# Nanobody substitutions against a DUF5340 domain-containing protein

The starting design is a 125-residue nanobody that sits against a mostly helical surface of a DUF5340 domain-containing protein from Cyanophyceae. All structures here, and all verdicts on whether binding rises, falls or holds, are computed rather than measured.

Target sequence: MEPIPLPSPIHYELILQLLEKQTMTSVGNNQDLRNQVNQLIITLRKAASQQKRLEEACQVSSIVIDHRWSINHLPDKVDCS

Starting nanobody: QVQLVESGGGSVQAGGSLRLSCAASGNNYSIIRMGWFRQGPGKEREGVASILGLLGFTYYTDSVKGRFTISQDNAKNTIYLQMNSLKPEDTAMYFCAGLFLLKLSDGSLVIADYWGRGTQVTVSS

Predicted starting complex, target first:
């Protein structure tokens, strides 16, 4: 079976870092906005965990995963920031 | 800037254990991912294990699964590699490496990678 393309786990990490370290700070003490940002963080963590479970299932079935940086598949030279 | 300092290398008999540590120094950063690479004599450098900073997910190359465990202590900005059931094939220079999100003085954010100088692990038969 050809390797399955999946987003790099770093994509989830970077979005979480932005939300927790910058977005949450920027909404300050507005409790309604803080609650909405918390829900976004929870949803993203659940999505990241679901991808991890998919990756583990692939390993059990000996399916190779190709972690990609973008939909335009480039060899390991894409530097996203 | 970030400096990575490895420790815990040394010589051990086959079947033995070692624990490597890598401490990140500096400020104004967050850790995206840290991990370990190794390079044996005459071989290309290969990834060994890595761990994500917030999510805590761990990844291992096949040859070390079940024998090595990566972990982190975020209060100390330190990662560890517990190496059990060591084999002569594990003999290598082990490098700590990390991907960091840096906040520059003008408030901008950049992603940078840093490498330690390495620590030697030697496993004798």
């Amino acid at each position: 079976m050809e390797p399955i393309p999946l987003p790099s786990p770093i994509h989830y990490e970077l979005i979480l870092q932005l939300l927790e370290k910058q977005t949450m700070t920027s909404v300050g003490n507005n409790q309604d906005l803080r609650n909405q940002v918390n829900q976004l963080i929870i949803t993203l963590r659940k999505a990241a965990s679901q991808q991890k479970r998919l990756e583990e299932a692939c390993q059990v079935s000996s399916i190779v995963i190709d972690h990609r940086w973008s939909i335009n598949h480039l060899p390991d030279k894409v530097d996203c920031s | 800037q970030v400096q990575l300092v490895e420790s815990g290398g040394g010589s051990v008999q086959a079947g033995g254990s070692l624990r490597l540590s890598c401490a990140a120094s500096g400020n104004n950063y967050s850790i995206i991912r840290m991990g370990w690479f190794r390079q044996g004599p005459g071989k290309e450098r290969e990834g060994v294990a890595s761990i994500l900073g917030l999510l805590g997910f761990t990844y291992y190359t096949d040859s070390v699964k079940g024998r090595f465990t990566i972990s982190q202590d975020n209060a100390k900005n330190t990662i560890y590699l517990q190496m059990n059931s060591l084999k002569p094939e594990d003999t290598a220079m082990y490098f700590c490496a990390g991907l960091f999100l840096l906040k520059l003085s003008d408030g901008s954010l950049v992603i940078a990678d840093y490498w330690g100088r390495g620590t030697q692990v030697t496993v004798s038969s």

Numbering runs sequentially along each chain, without an antibody scheme. Residues belong to the nanobody unless marked as the target's.

In CDR1, S30 and the I31 backbone hydrogen-bond to target Q17, while I32 rests on target E13 and L14. CDR2 grips target E13 through the backbone of G53, L54 and L55, and lays F57 across target A48 and K52. From CDR3, L99 and I111 meet target I10 and L14, respectively. This design is the initial running best.

## I32→L / L52→F / L54→R

Before substitution, I32 contacts target E13 and L14, L52 target P9, and L54 target E13, L16 and Q17. The variant is predicted to leave binding about the same and is not kept.

L32 and F52 both reach target I10, F52 adds target E13, and Y59 gains target E55 and H67. R54 forms a salt bridge with target E20 but gives up target L16. Packing is also lost at S30, R33 and L55, so gains and losses may cancel.

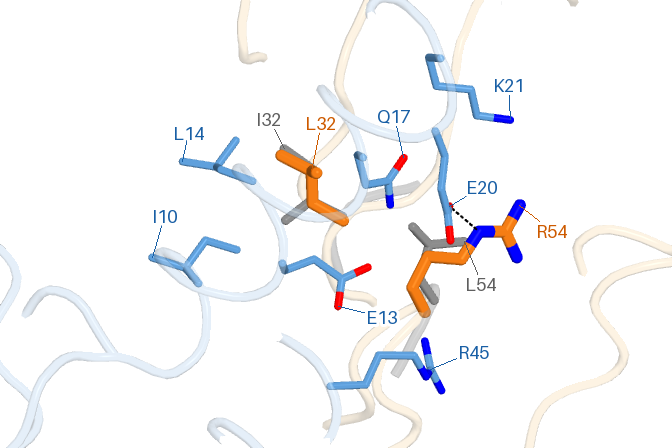
L54→R and I32→L near target I10, E13 and E20, with old side chains gray, new ones orange and target residues blue. The close-ups each come from a single predicted structure, whose polar contacts are dashed; the description keeps to bonds found in a majority of the models.

## S30→L / L54→F / F57→Y

S30 hydrogen-bonds to target Q17, L54 lies along target E13, L16 and Q17, and F57 covers target A48 and K52. Enlarging all three is predicted to weaken binding greatly, and the starting design stays.

No reliable pose emerges, so contacts cannot explain the drop. Losing the serine hydroxyl or crowding the helix at position 54 could contribute.

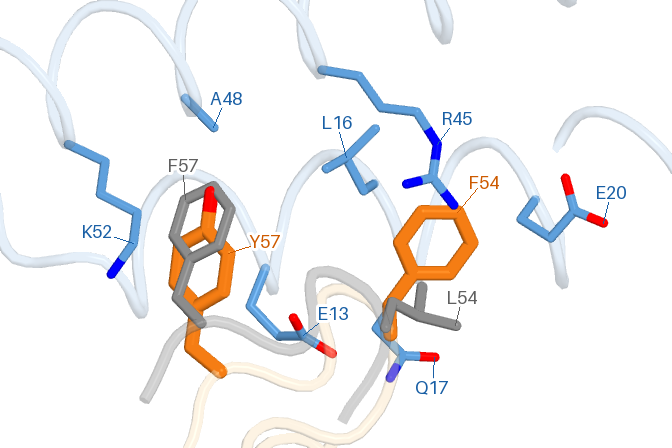
L54→F and F57→Y beside target E13, L16, A48 and K52.

## R33→P / L54→F / L99→Y

Phenylalanine again replaces L54 beside target L16, now with substitutions at R33 and L99, which both touch target I10. The combination is expected to hurt badly and is dropped.

Its placement is uncertain. Proline removes a backbone NH and restricts the chain, which might distort the end of CDR1.

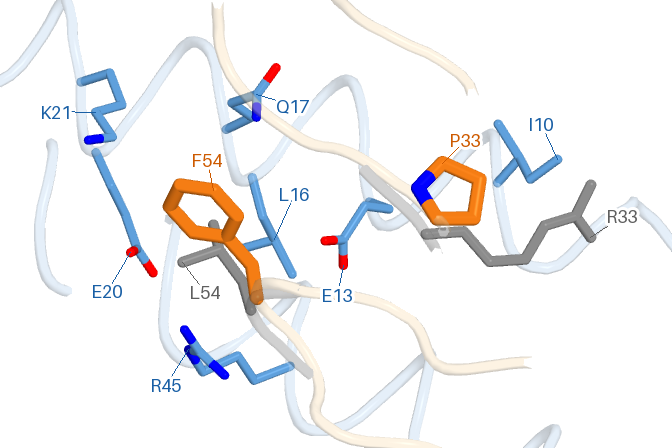
L54→F and R33→P with target I10, E13, L16 and Q17.

## S30→D / L52→A / L99→N

S30, next to target Q17 and K21, becomes acidic, while the leucines on target P9 and I10 become alanine and asparagine. This is predicted to impair binding severely, leaving the running best unchanged.

The variant has no dependable pose. Stripping hydrophobic cover from target P9 and I10 is a plausible cause.

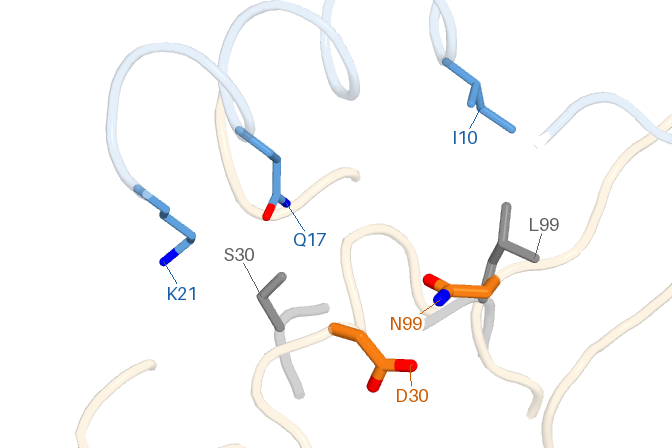
S30→D and L99→N laid onto the earlier design's pose, near target I10, Q17 and K21.

## G53→E / L55→G / Y59→R

The G53 and L55 backbones bond to target E13, L55 also nestles among target Y12, L16 and A48, and Y59 touches target P9. Replacing them is predicted to weaken binding sharply, so nothing carries forward.

The new contacts are unresolved. Glutamate may be repelled by target E13, and glycine leaves no side chain to fill the leucine's space.

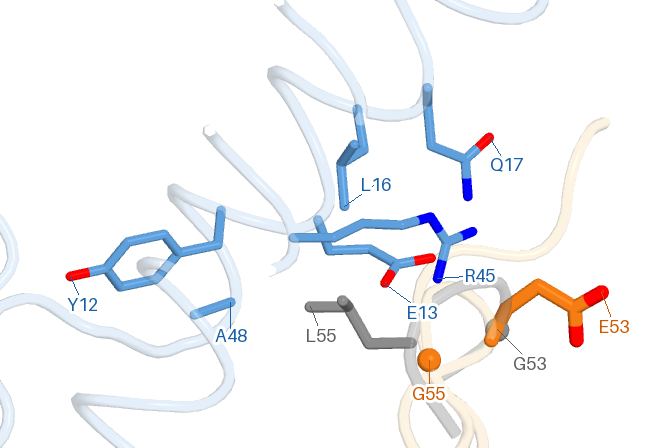
L55→G and G53→E overlaid on the earlier design's pose, with target Y12, E13 and L16.

## L55→Q / F57→I / Y59→K

L55, F57 and Y59 together cover target P9, Y12, L16, A48 and K52. Glutamine, isoleucine and lysine in their places are expected to hurt greatly, and the variant is set aside.

It cannot be placed with confidence. Trading a leucine for an amide and removing both rings probably sacrifices too much nonpolar surface.

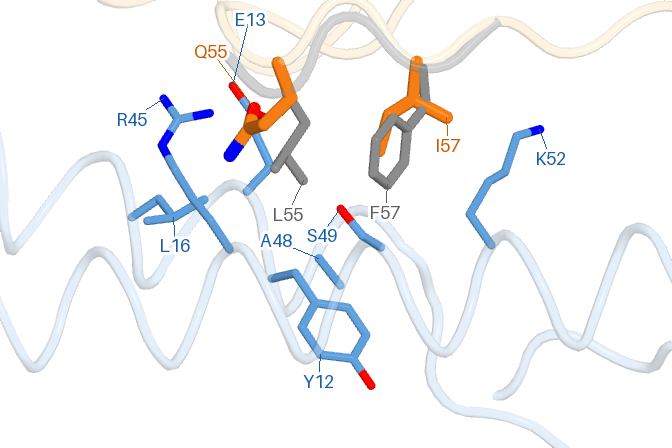
L55→Q and F57→I on the earlier design's pose, beside target Y12, L16, A48 and K52.

## I32→L / S50→T / L52→F

I32 touches target E13 and L14, L52 touches only target P9, and S50 has no lasting target contact. These substitutions are predicted to improve binding greatly, and the variant becomes the running best.

L32 extends to target I10 and Q17, and the F52 ring spans target P9, I10 and E13. Y59 gains a hydrogen bond to target E55 and contact with target H67. Fuller hydrophobic cover likely outweighs contacts lost at R33, G53 and L55. The same L32 and F52 gave no net gain alongside R54, so either that arginine offset them or T50 helps indirectly, or both.

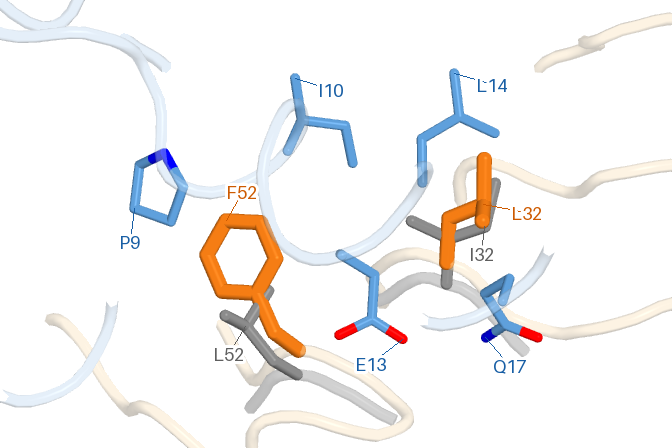
I32→L and L52→F against target P9, I10, E13 and L14.

## L99→I / L101→D / L109→M

In the new running best, L99 contacts target I10 and W69, L101 grazes target L14 and Q17, and L109 meets target Q22. Changing these CDR3 leucines is predicted to impair binding heavily, so they remain.

Without a trustworthy pose, one can only suspect the charge introduced near target L14 or the altered branching at position 99.

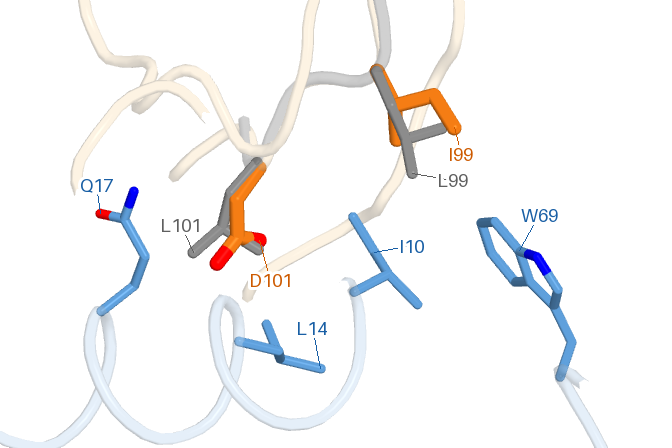
L99→I and L101→D superposed on the earlier design's pose, with target I10, L14 and W69.

## S30→N / G53→K / L55→Y

S30 now only brushes target Q17 and K21, as G53 does target E13, while L55 sits against target Y12, E13 and L16. Larger residues at all three are expected to hurt severely and are not adopted.

The modelled arrangement is unreliable. Lysine and tyrosine might disturb the turn that holds target E13.

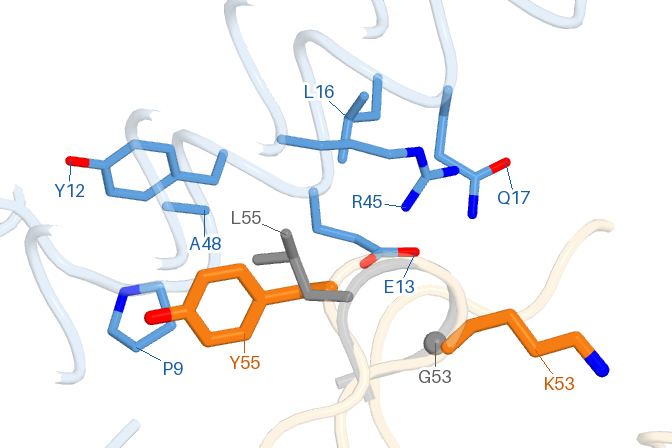
L55→Y and G53→K near target Y12, E13 and L16.

## I31→M / L54→P / L101→F

I31 and L54 make backbone hydrogen bonds to target Q17 and E13, respectively, and L101 skims target L14. This variant is predicted to weaken binding by a wide margin and is discarded.

No pose is convincing. Proline is a reasonable suspect, since it has no backbone NH to offer target E13.

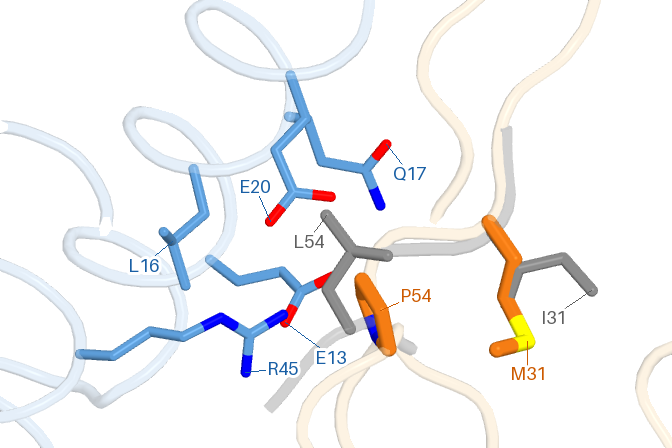
L54→P and I31→M placed on the earlier design's pose, beside target E13, L16 and Q17.

## S30→L / I31→T / I111→F

S30 lies loosely by target Q17 and K21, the I31 backbone bonds to target Q17, and I111 leans on target L14. Together the replacements are predicted to impair binding greatly, and the running best holds.

L30 settles against target Q17 and K21, T31 keeps the backbone bond, and F111 adds target W69. These apparent gains do not explain the outcome.

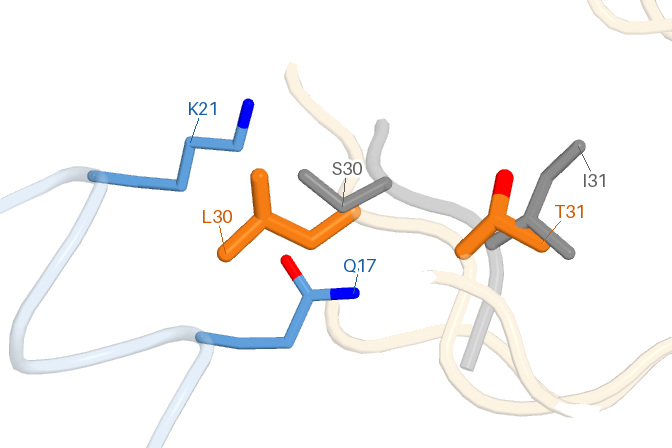
S30→L and I31→T next to target Q17 and K21.

## L32→R / R33→H / F52→Y

L32 and F52 jointly cover target P9, I10, E13 and L14, while R33 touches target W69. The substitutions are expected to hurt badly, and none is retained.

R32 makes no stable target contact, Y52 loses target I10, and H33 scarcely reaches it. The I31 bond to target Q17 also disappears. Arginine probably suits this nonpolar patch poorly, though its effect is not isolated.

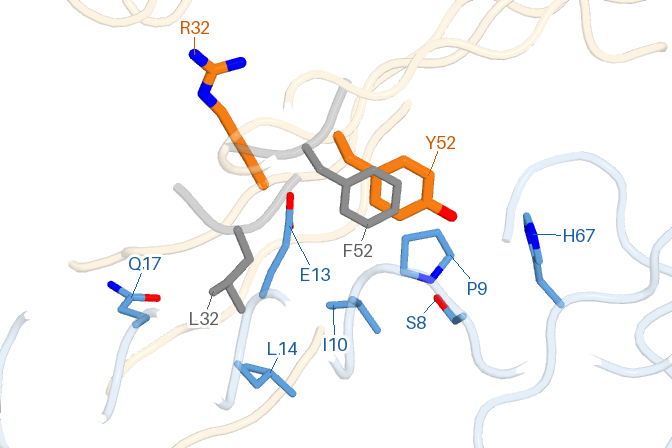
F52→Y and L32→R with target P9, I10, E13 and L14.

## L32→I / F52→L / A112→G

L32 and F52, which share target I10 and E13, revert to their starting identities, and A112, without a steady target partner, becomes glycine. This is predicted to weaken binding, so the running best stands.

I32 touches only target I10 and L14, L52 only target P9, and Y59 loses target E55. Since T50 is still present, the result suggests that the L32 and F52 pair matters, although glycine could also loosen CDR3.

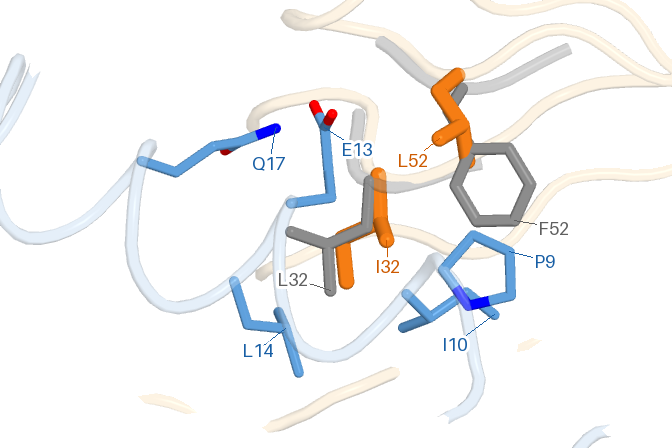
L32→I and F52→L beside target P9, I10, E13 and L14.

## F52→L / G53→S / I111→V

F52 spans target P9, I10 and E13, G53 lightly touches target E13, and I111 contacts target L14. The variant is expected to hurt and goes no further.

S53 makes a backbone bond to target E13, but L52 retains only target P9 and V111 falls short of target L14. Y59 again loses target E55, hinting that the F52 ring helps position it. Reduced packing is the likely cost.

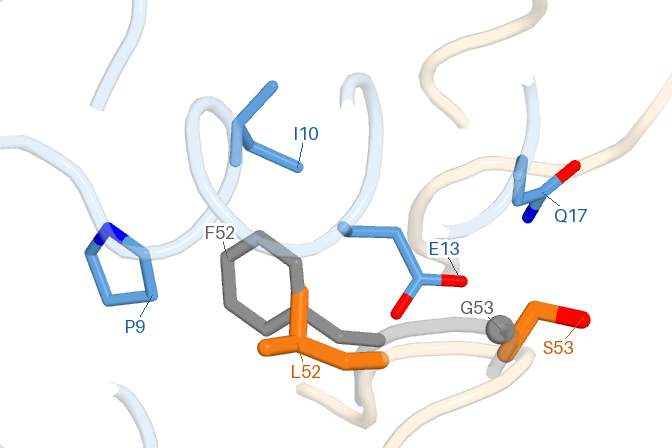
F52→L and G53→S near target P9, I10 and E13.

## G53→S / L54→S / D113→S

Serine replaces G53, which grazes target E13, L54, which lies on target E13, L16 and Q17, and D113, which has no persistent target contact. The set is predicted to strengthen binding and is carried into the running best.

The pose shifts. S54 keeps the backbone bond to target E13, adds one to target R45, and hydrogen-bonds through its side chain to target E20 and R45. L55 gains target P9, while L99 leaves target W69. S53 and S113 touch the target only faintly. A small hydroxyl plausibly suits the target's charged pair better than leucine, but no serine is tested alone.

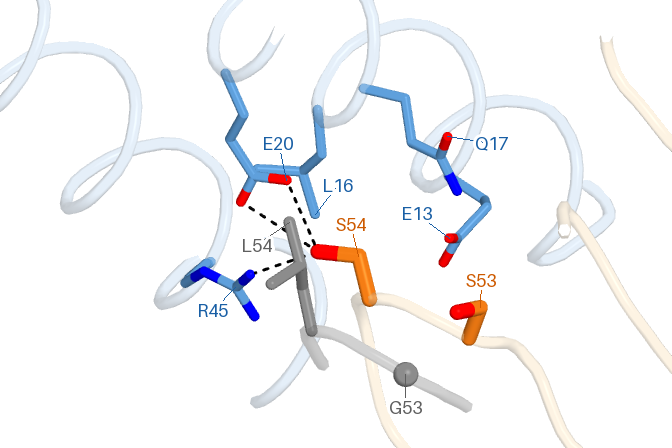
L54→S and G53→S with target E13, Q17, E20 and R45.

## S30→D / F57→I / L109→I

In this running best, S30 hydrogen-bonds to target Q17, F57 covers target A48 and K52, and L109 just reaches target Q22. Substituting them is predicted to impair binding, so all three stay.

In a shifted pose, D30 forms a salt bridge with target K21, I57 loses target A48, and I109 has no steady contact. The new charge pair apparently cannot repay the lost hydrogen bond and ring packing.

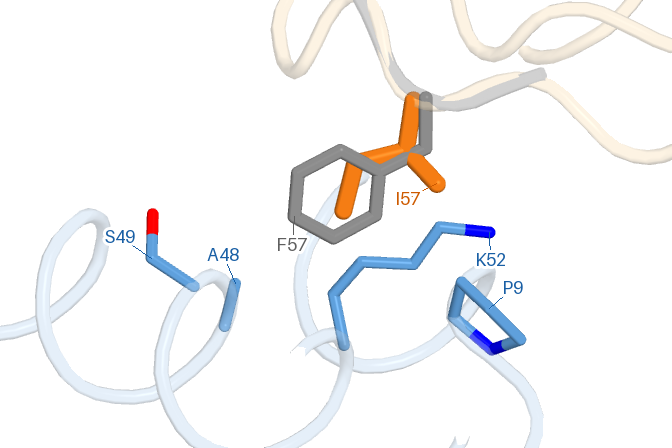
F57→I beside target P9, A48, S49 and K52.

## S53→H / Y59→V / L102→I

S53 brushes target E13 and Q17, Y59 engages target P9, E55 and H67, and L102 has no regular target partner. This combination is predicted to weaken binding sharply and is not kept.

The nanobody shifts, and H53 gains a backbone bond to target E13, but V59 holds none of the tyrosine's contacts and S30 loses its bond to target Q17. Valine's short reach and missing hydroxyl are likely contributors.

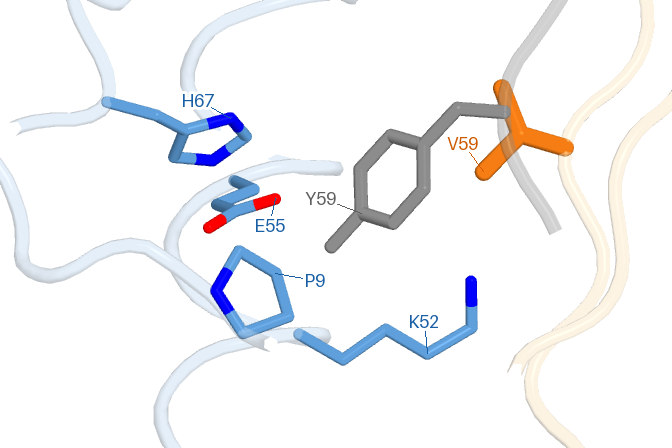
Y59→V with target P9, K52, E55 and H67.

## S53→W / L109→I / I111→V

S53 and L109 have only glancing contacts, with target E13 and Q17 and with target Q22, respectively. I111 rests on target L14 and bonds through its backbone to target H73. The substitutions are expected to hurt, and the running best is unchanged.

W53 and I109 remain marginal, while V111 loses both partners as the pose moves. S30 also loses its bond to target Q17. Valine again looks too short, though tryptophan's bulk may contribute.

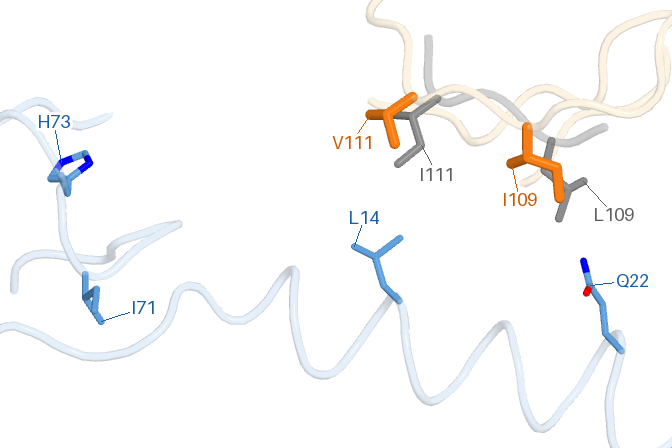
I111→V and L109→I near target L14, Q22 and H73.

## R33→S / S54→R / Y59→D

R33 skims target I10 and N72, S54 bonds to target E13, E20 and R45, and Y59 meets target P9, E55 and H67. The variant is predicted to impair binding severely and is dropped.

S33 stays peripheral. R54 forms a salt bridge with target E20 but brings positive charge close to target R45, and D59 merely grazes target K52. Since R54 was tolerated in an earlier combination, losing the tyrosine may matter more, with repulsion adding to the cost.

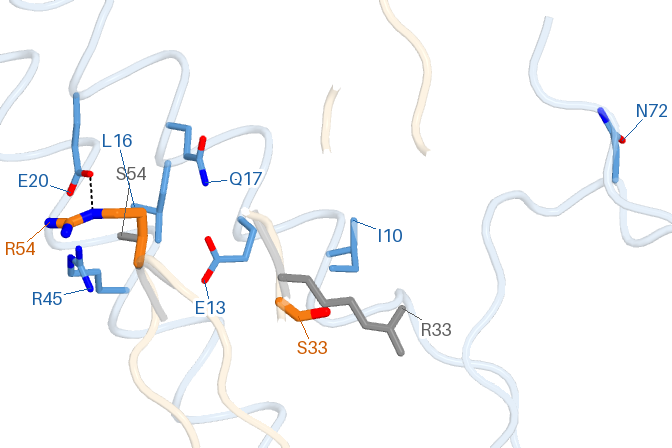
S54→R and R33→S with target I10, E20, R45 and N72.

## The final design and what the target wants

The overall best carries I32→L / S50→T / L52→F / G53→S / L54→S / D113→S and is predicted to bind far more strongly than the starting design, with a confidently modelled interface.

Final nanobody: QVQLVESGGGSVQAGGSLRLSCAASGNNYSILRMGWFRQGPGKEREGVATIFSSLGFTYYTDSVKGRFTISQDNAKNTIYLQMNSLKPEDTAMYFCAGLFLLKLSDGSLVIASYWGRGTQVTVSS

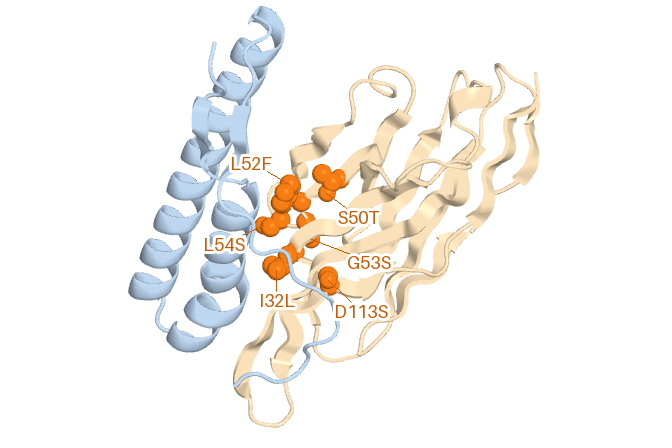
The final complex, with the target pale blue, the binder pale orange and side chains that differ from the start as orange spheres.

The predictions favor hydrophobic cover over target P9, I10 and L14, supplied by leucines at 32 and 99, phenylalanine at 52 and isoleucine at 111. They also favor leucine at 55 against target Y12 and L16, phenylalanine at 57 over target A48 and K52, and tyrosine at 59, which both packs and hydrogen-bonds to target E55.

At the polar contacts, the predictions favor small side chains and an available backbone. S30 and the I31 backbone engage target Q17, the S54 and L55 backbones hold target E13, and the S54 hydroxyl links target E20 and R45. The contributions of T50, S53 and S113 remain unclear.

Because substitutions come in groups, each positional preference is an inference. With that caution, the predictions argue against charge on the hydrophobic patch, proline or phenylalanine at 54, bulky residues at 53, valine at 111, and removing the rings at 52, 57 or 59. An added salt bridge or extra packing does not by itself ensure stronger predicted binding.